# Reading a helical, greasy, acid-studded surface: a minibinder against exodeoxyribonuclease 7 small subunit

The target is the small subunit of exodeoxyribonuclease 7 from a Dehalococcoidia bacterium, a partner in an enzyme that degrades single-stranded DNA. The surface in play is almost entirely helical, and it poses a mixed chemical problem. Nonpolar residues such as L20, L23, V27, M30, F44, M48 and L58 want to be covered by nonpolar partners. Scattered among them are acids (E24, E31, E45, E62) that carry negative charge and would welcome a positive partner. A binder has to satisfy both without putting the wrong group in the wrong place.

Everything here is computed, not measured: models built the interfaces, and a scoring step predicted how each change affects binding.

Target sequence: MQEESKTDDEFKDLTFEQALEQLEETVRAMEAGELSLQETTALFERGMRLANYCGDVLSKAELKITQIQTAYGESPEPADAEPF

The starting point is a 93-residue helical minibinder. Its helices 2 and 3 face the target, and a loop leads into helix 2.

Starting design: SLEVYRKIIRKEIDELFDEAEEKAPPALRKFARRMKAAAKNLVDNAFKEAAEEIGEDDDDIDEDEKEEVKDELIDDIEKFLDLVEKFVDSLIQ

Computed backbone of the complex, before any changes:
């Protein structure tokens, strides 16, 4: 019953912490500053894909926590705009 | 001039990342700041290389060659800005 999407193969086995570590490595490679424009752009694109995955994992985790808190009758902490 | 354009591009990068640094999940905000700095450094290096190709030798620069270097830089920068925009969107989704 479980057929995996081909589009998610890149990061499907990464935990959030592992994805953050890969994002950290990607950022450090860019910060080293000895790469061509083309190489740095490729790392930026990889960083984008990792950040998108991290954001998706966080969003799903926040939804799950909100559902648990609502089931307990406690008020969830909303993700709303900061004043500044 | 290239210097003016460079400053405009750096300002656009700052403005794009302002939203990400404000709205991204806390775990990702430090990455937004670091990638902003990396993006600005990339732009500075790209403009520096283009300026060197156009030449400090002030006299023998072919106008066609100079224009070609500028066109390549602008095209590369525009593609890079598209990626920056997508990156910011990924942080705040």
């Amino acid at each position: 019953m479980q057929e995996e999407s081909k589009t998610d193969d890149e990061f499907k086995d990464l935990t959030f912490e592992q994805a953050l570590e890969q994002l950290e490595e990607t950022v450090r490679a860019m910060e080293a500053g000895e790469l061509s424009l083309q190489e740095t752009t490729a790392l930026f694109e990889r960083g984008m894909r990792l950040a998108n995955y991290c954001g998706d994992v966080l969003s799903k985790a926040e939804l799950k926590i909100t559902q648990i808190q609502t089931a307990y009758g406690e008020s969830p902490e909303p993700a709303d705009a900061e004043p500044f | 001039s290239l210097e003016v354009y460079r400053k405009i591009i750096r300002k656009e990068i700052d403005e794009l990342f302002d939203e990400a640094e404000e709205k991204a999940p806390p775990a990702l905000r430090k990455f937004a700041r670091r990638m902003k700095a990396a993006a600005k450094n990339l732009v500075d290096n790209a403009f520096k290389e283009a300026a060197e190709e156009i030449g400090e030798d002030d006299d023998d620069i072919d106008e066609d060659e100079k224009e070609e270097v500028k066109d390549e830089l602008i095209d590369d920068i525009e593609k890079f800005l598209d990626l920056v925009e997508k990156f910011v969107d990924s942080l705040i989704q």

## P25Y

I'd be grateful to know: is the P25Y mutant expected to keep, gain or lose binding to the target?

Result: Likely to gain binding, and by a large margin. P25 sits in the binder's loop just before helix 2, where it touches only the target's L58. Y25 keeps that contact, adds S59 and forms a hydrogen bond to E62. Tyrosine probably helps because it offers both an aromatic face and a polar hydroxyl, which suits a spot where a leucine neighbors an acid. Y25 is carried forward.

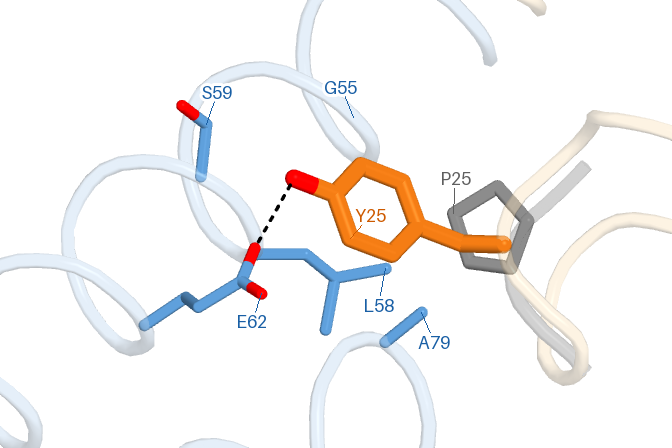
P25Y in the binder's loop, with the target's L58, S59 and E62 nearby. Throughout, dashed lines are the polar contacts of just the one model drawn; a bond that most other predictions lack is treated as absent in the text.

## S90A

Quick sanity check on S90A, near the end of binder helix 3: gain, loss, or wash?

Result: Loss, a plain one by prediction. S90 rests against the target's N52. A90 still does, and also reaches A51. Elsewhere the binder's M35 loses G47 and A46 loses L37, while A27, F31 and F87 each pick up a neighbor. That tally doesn't explain the drop. S90 stays in the best design so far.

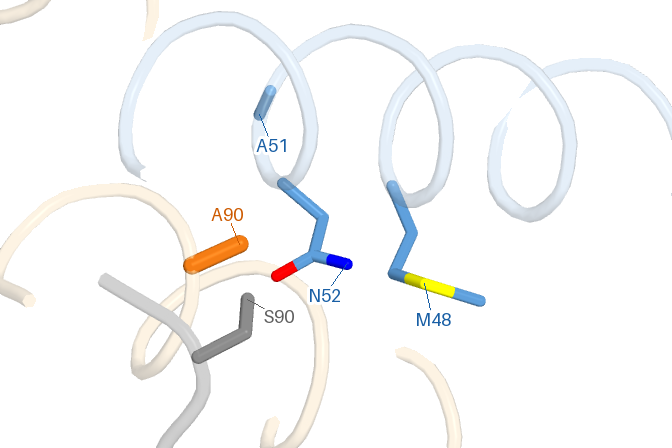
S90A on binder helix 3, beside the target's M48, A51 and N52.

## V4E, Y25D and S90A

Should the combination of V4E, Y25D and S90A be avoided?

Result: Yes, predicted binding drops far below the best design so far. V4, on helix 1, has no steady contact with the target before or after. At the loop, D25 keeps L58 but loses S59 and the hydrogen bond to E62. Aspartate also places a negative charge near that glutamate, a likely source of repulsion. S90A alone already scored worse, though not this badly, and V4E and Y25D aren't separated here. Y25 remains.

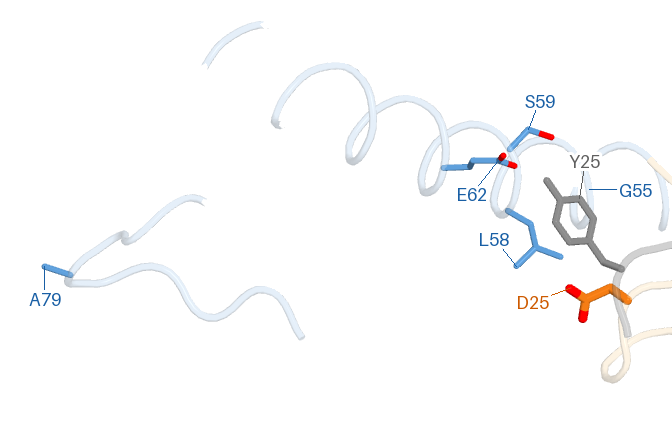
Y25D in the binder's loop, near the target's L58, S59 and E62.

## M35Y and F87E

After M35Y and F87E, does the binder hold the target more or less avidly?

Result: Much less avidly, according to the prediction. M35, on helix 2, lies among the target's V27, M30, F44 and G47. F87, on helix 3, covers F44, M48 and A51. With both changed, the model no longer settles on a trustworthy binding arrangement, so there are no new contacts to read. A plausible culprit is F87E, which would push a negative charge into a nonpolar patch, but M35Y isn't cleared. Both original residues stay.

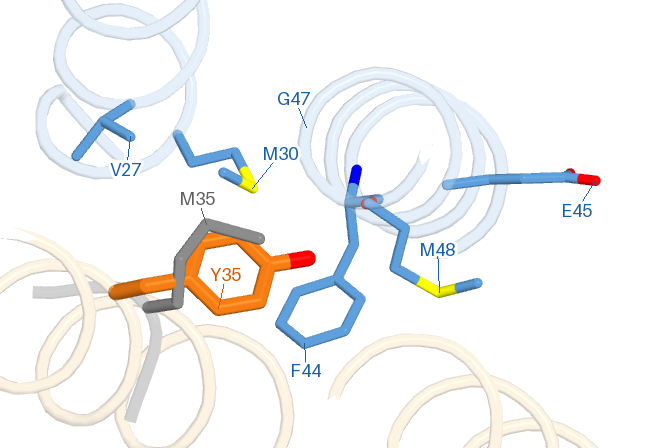
M35Y laid onto the earlier design's pose, with the target's V27, M30, F44 and M48.

## P26F, D76G and F80M

What is the net effect on binding when the best design so far takes on P26F, D76G and F80M?

Result: A large net loss in predicted binding. P26, at the start of helix 2, touches the target's D80. On helix 3, D76 meets L37 and F80 meets F44. The mutant gives no dependable pose, so its replacement contacts are unknown. Glycine tends to loosen helices, which may contribute at position 76, but the three changes can't be told apart. None is kept.

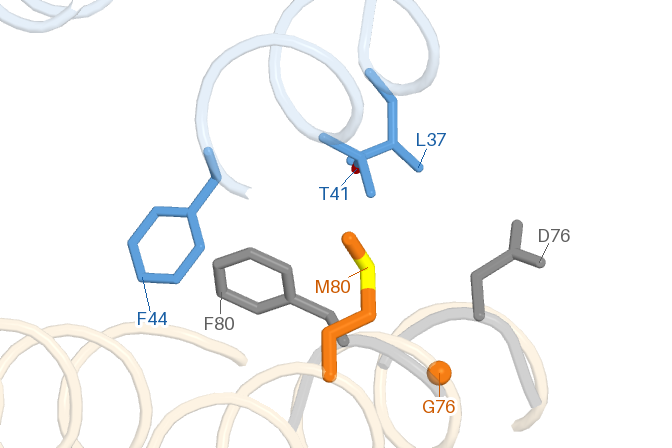
F80M and D76G laid onto the earlier design's pose, near the target's L37, T41 and F44.

## D76I, F80R and S90H

Answer with up, down, or flat: how does the mutant carrying D76I, F80R and S90H affect binding?

Result: Down, steeply, in the prediction. All three positions are on helix 3: D76 against the target's L37, F80 against F44, S90 against N52. Again the modelled complex is too uncertain to show what the new residues touch. F80R swaps an aromatic ring for a charged chain beside F44, a likely poor trade, though D76I and S90H share the blame. The best design so far is unchanged.

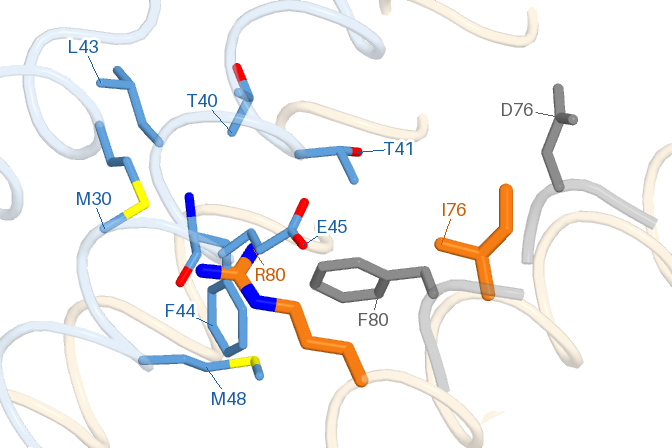
F80R and D76I laid onto the earlier design's pose, with the target's T40, T41, F44 and M48.

## Y25F, M35I and F87K

Is the mutant with Y25F, M35I and F87K expected to keep, gain or lose binding to the target?

Result: Likely to lose binding, and heavily. Y25 contributes its contacts with the target's L58 and S59 and its hydrogen bond to E62; M35 and F87 cover the nonpolar ground around F44. No reliable pose emerges for the mutant. Phenylalanine lacks the hydroxyl that tyrosine could use near E62, and lysine brings charge to a greasy patch. Either could hurt, but the set doesn't say which does. All three changes are dropped.

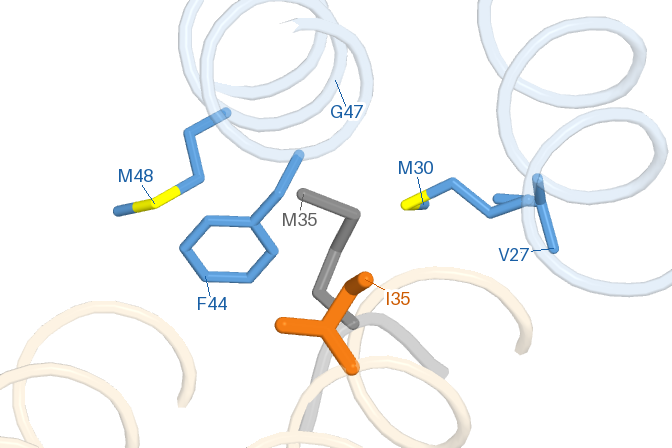
M35I on binder helix 2, near the target's V27, M30, F44 and M48.

## Y25R and L42A

Y25R plus L42A: gain, loss, or wash?

Result: Gain, a plain one by prediction. R25 keeps the target's L58, hydrogen bonds to S59 and forms a salt bridge with E62. On helix 2, L42 covers L37 and T40, while the smaller A42 keeps only T40. Around them, the binder's I77 and F80 now reach L37, and F17 reaches F44. Arginine's positive charge beside E62 is the likeliest asset, but L42A came along and isn't tested alone. Both R25 and A42 are carried forward.

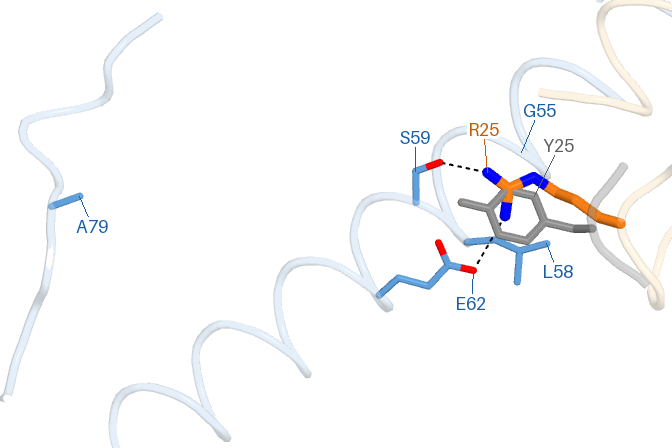
Y25R in the binder's loop, beside the target's L58, S59 and E62.

## R34F, A42L and V84F

Should R34F, A42L and V84F be avoided as a set?

Result: Yes, predicted binding falls a long way. R34, on helix 2, forms salt bridges with the target's E24 and E31 and lies against V27. F34 packs against L20, L23 and E24 instead, and both salt bridges vanish. L42 gains T41 and F44, F84 keeps its F44 contact, and the whole pose shifts. Losing the charge pairing probably matters, since extra nonpolar contact doesn't rescue the mutant. R34, A42 and V84 stay.

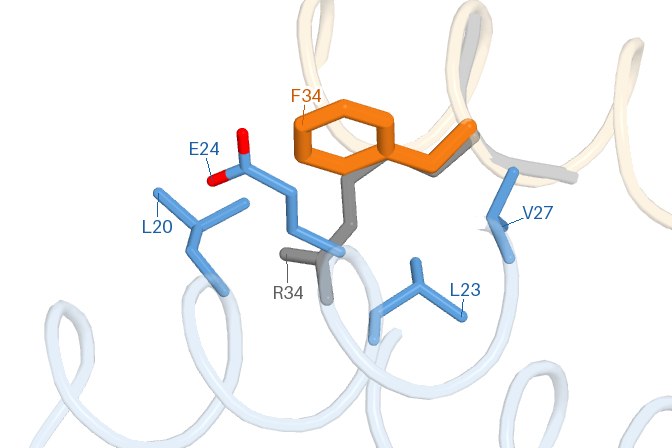
R34F on binder helix 2, among the target's L20, L23, E24 and V27.

## F31R, R34N and F87M

After F31R, R34N and F87M, does the binder bind the target more or less avidly?

Result: Far less avidly, it is predicted. F31 sits on helix 2 against the target's L20, L23 and E24, next to R34's pair of salt bridges; F87 covers F44, G47 and M48. The model finds no convincing pose for the mutant. Asparagine can't replace arginine's positive charge opposite E24 and E31, a reasonable partial explanation, with F31R and F87M also in play. The best design so far stands.

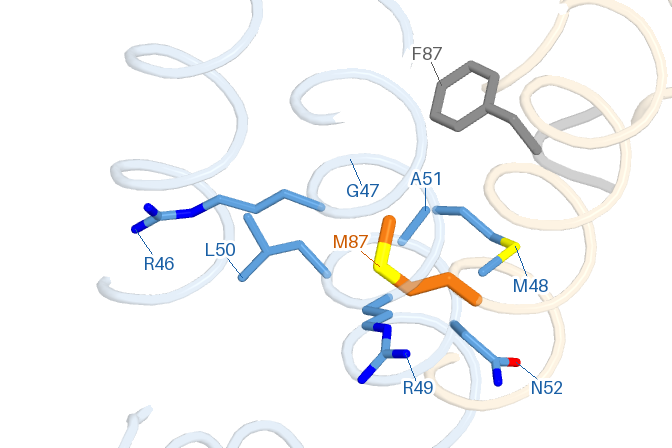
F87M laid onto the earlier design's pose, near the target's G47, M48 and A51.

## D76H, F80N and V84K

What is the net effect on binding when D76H, F80N and V84K enter the best design so far?

Result: A net loss, and a large one, in the prediction. This time the contacts are visible. H76 touches the target's L37 more firmly than D76 did, and K84 still lies against F44. N80 keeps L37 and hydrogen bonds to T41, but gives up T40 and F44. Trading an aromatic ring for a small polar group may cost nonpolar cover there. The contacts alone hardly account for so big a fall, and none of the changes is kept.

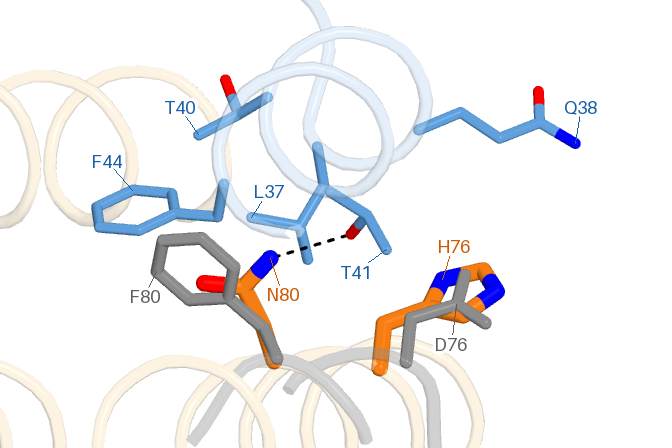
F80N and D76H on binder helix 3, near the target's L37, Q38, T41 and F44.

## F31I and A39F

Up, down, or flat: how does the mutant with F31I and A39F affect binding?

Result: Down, and sharply, by prediction. F31 covers the target's L20, L23 and E24; A39, further along helix 2, lies against F44. The mutant has no pose worth trusting. Isoleucine is still nonpolar but loses the aromatic ring, while phenylalanine adds considerable bulk where alanine fits. Crowding at 39 is one possible reason, not an isolated one. F31 and A39 remain.

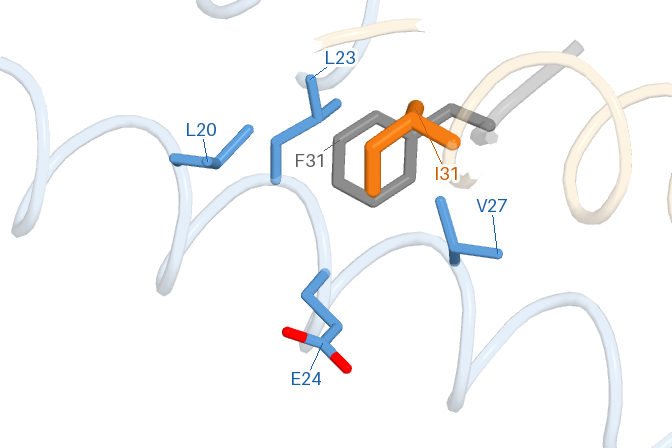
F31I on binder helix 2, with the target's L20, L23, E24 and V27.

## I77V, L83A and S90A

Is the mutant with I77V, L83A and S90A expected to keep, gain or lose binding to the target?

Result: Likely to gain binding, by a plain margin. All three changes trim helix 3. V77 only grazes the target's L37, and A83 touches T41, F44 and E45 lightly. A90 keeps A51 and adds M48. S90A scored worse alone in an earlier background, so its effect may depend on its surroundings, or its companions may outweigh it. The thinner contacts don't explain the gain. V77, A83 and A90 are all carried forward.

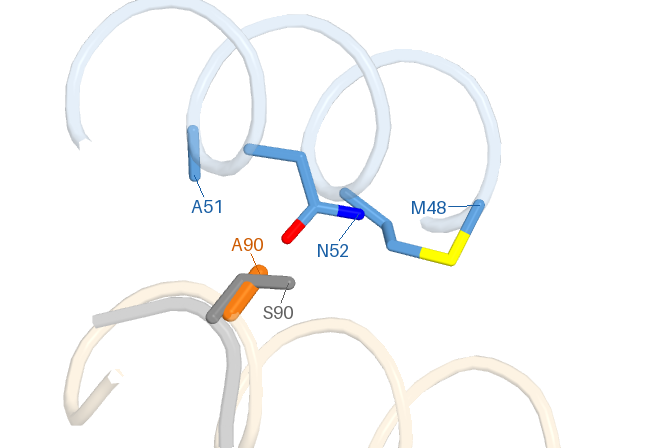
S90A on binder helix 3, beside the target's M48, A51 and N52.

## A39G, N45K and D60E

A39G, N45K and D60E together: gain, loss, or wash?

Result: Wash, as far as the prediction can tell. G39 has only a faint contact with the target's F44. K45, on helix 2, brushes G33, E34, L35 and S36, where N45 brushed G33 alone. D60, in a loop, touches nothing steadily, and neither does E60. Lysine near E34 looks attractive on charge grounds, but no salt bridge forms, which may be why little changes. The best design so far is kept.

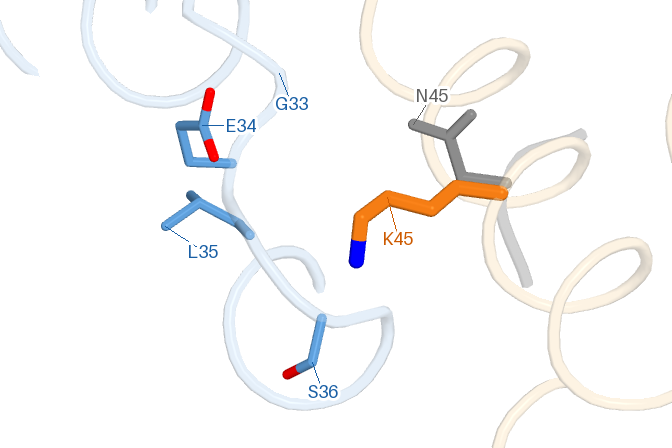
N45K on binder helix 2, near the target's G33, E34, L35 and S36.

## F17L and A39G

Should F17L with A39G be avoided?

Result: Not necessarily; the pair is predicted to be neutral. F17, on helix 1, just reaches the target's F44, and L17 meets it more fully while G39 backs away from it. The binder's K30 gains a salt bridge with E24, but Q93 loses its hydrogen bond to the backbone of N52. These gains and losses may roughly cancel. Neither change is carried forward.

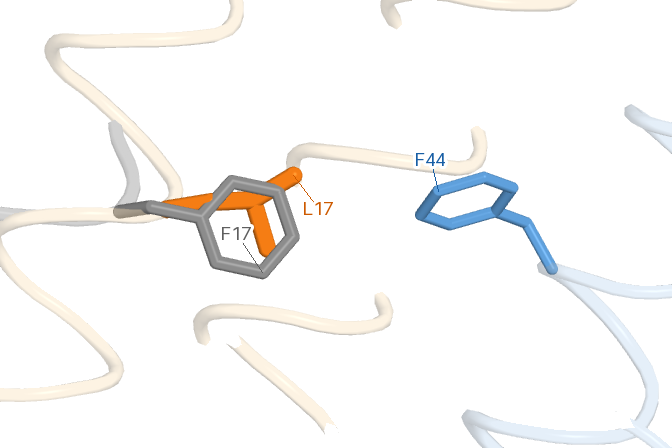
F17L on binder helix 1, facing the target's F44.

## F17L and N45K

After F17L and N45K, does the binder hold the target more or less avidly?

Result: Apparently neither; predicted binding looks unchanged. Here L17 has no steady contact with the target, and K45 again only skims G33, E34 and L35. The binder's L91 gains A51 while R25 loses G55. Both changed residues sit at the margin of the interface, which probably explains the small effect. F17 and N45 stay.

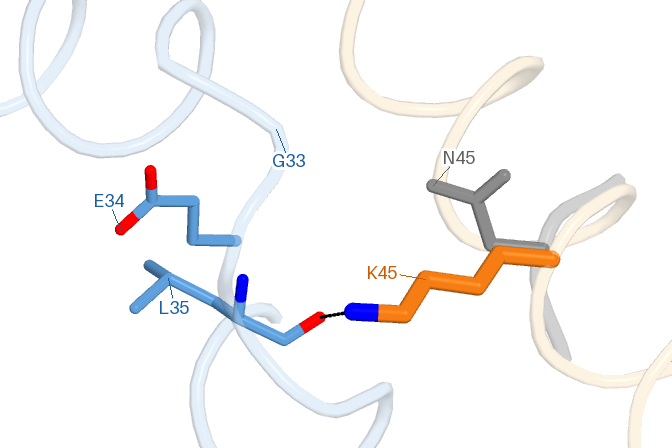
N45K on binder helix 2, near the target's G33, E34 and L35.

## K86A and Q93N

What is the net effect on binding when the best design so far takes on K86A and Q93N?

Result: No net effect, by prediction. K86, on helix 3, lies against the target's M48, and A86 barely does. Q93, in the binder's final loop, hydrogen bonds to N52 and to its backbone; the shorter N93 loses both bonds and only grazes N52. On contacts alone a loss would be unsurprising, so the flat result suggests these edge contacts contribute little. K86 and Q93 stay.

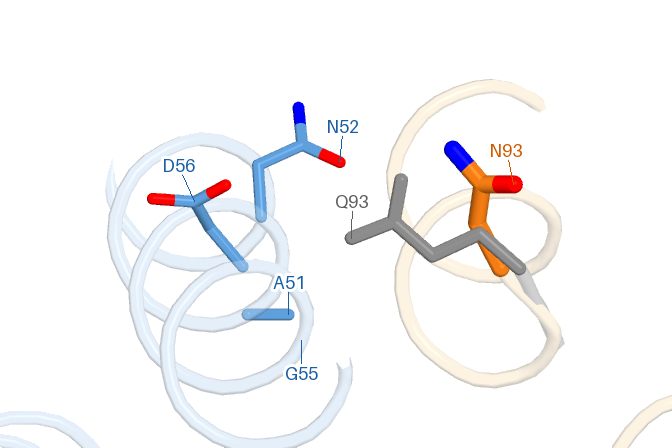
Q93N in the binder's C-terminal loop, near the target's A51, N52 and G55.

## The best design overall

The overall best is the mutant that added I77V, L83A and S90A to a binder already carrying R25 and A42. It is predicted to bind far better than the start.

Final design: SLEVYRKIIRKEIDELFDEAEEKARPALRKFARRMKAAAKNAVDNAFKEAAEEIGEDDDDIDEDEKEEVKDELIDDVEKFLDAVEKFVDALIQ

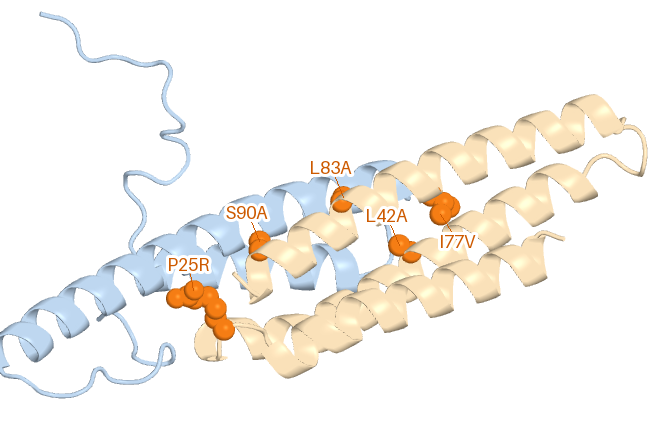
The whole final complex, target in pale blue and binder in pale orange, with side chains that differ from the start as orange spheres.

## What this target wants from a binder

The predictions favor a long polar or positive side chain at binder position 25, able to touch L58 and engage E62. Tyrosine helped on its own; arginine did better still, in company with L42A. Aspartate there looks unwise.

On helix 2, they favor keeping F31 over L20 and L23, R34 opposite E24 and E31, and M35 near V27, M30 and F44. On helix 3, they favor F80 and F87 as aromatic cover around F44 and M48. Every set that replaced one of these fared far worse, but always with other changes present, so this is strong caution rather than proof for each residue.

Small residues are tolerated at 42, 77, 83 and 90 in the final combination, so more bulk isn't automatically better. Position 39 accepts glycine in neutral sets, while phenylalanine there appeared only in a failing one. Positions 17, 45, 86 and 93 look forgiving to the changes tested. Above all, avoid placing charge against the F44 and M48 patch, or giving up positive charge opposite the target's acids, without a good reason.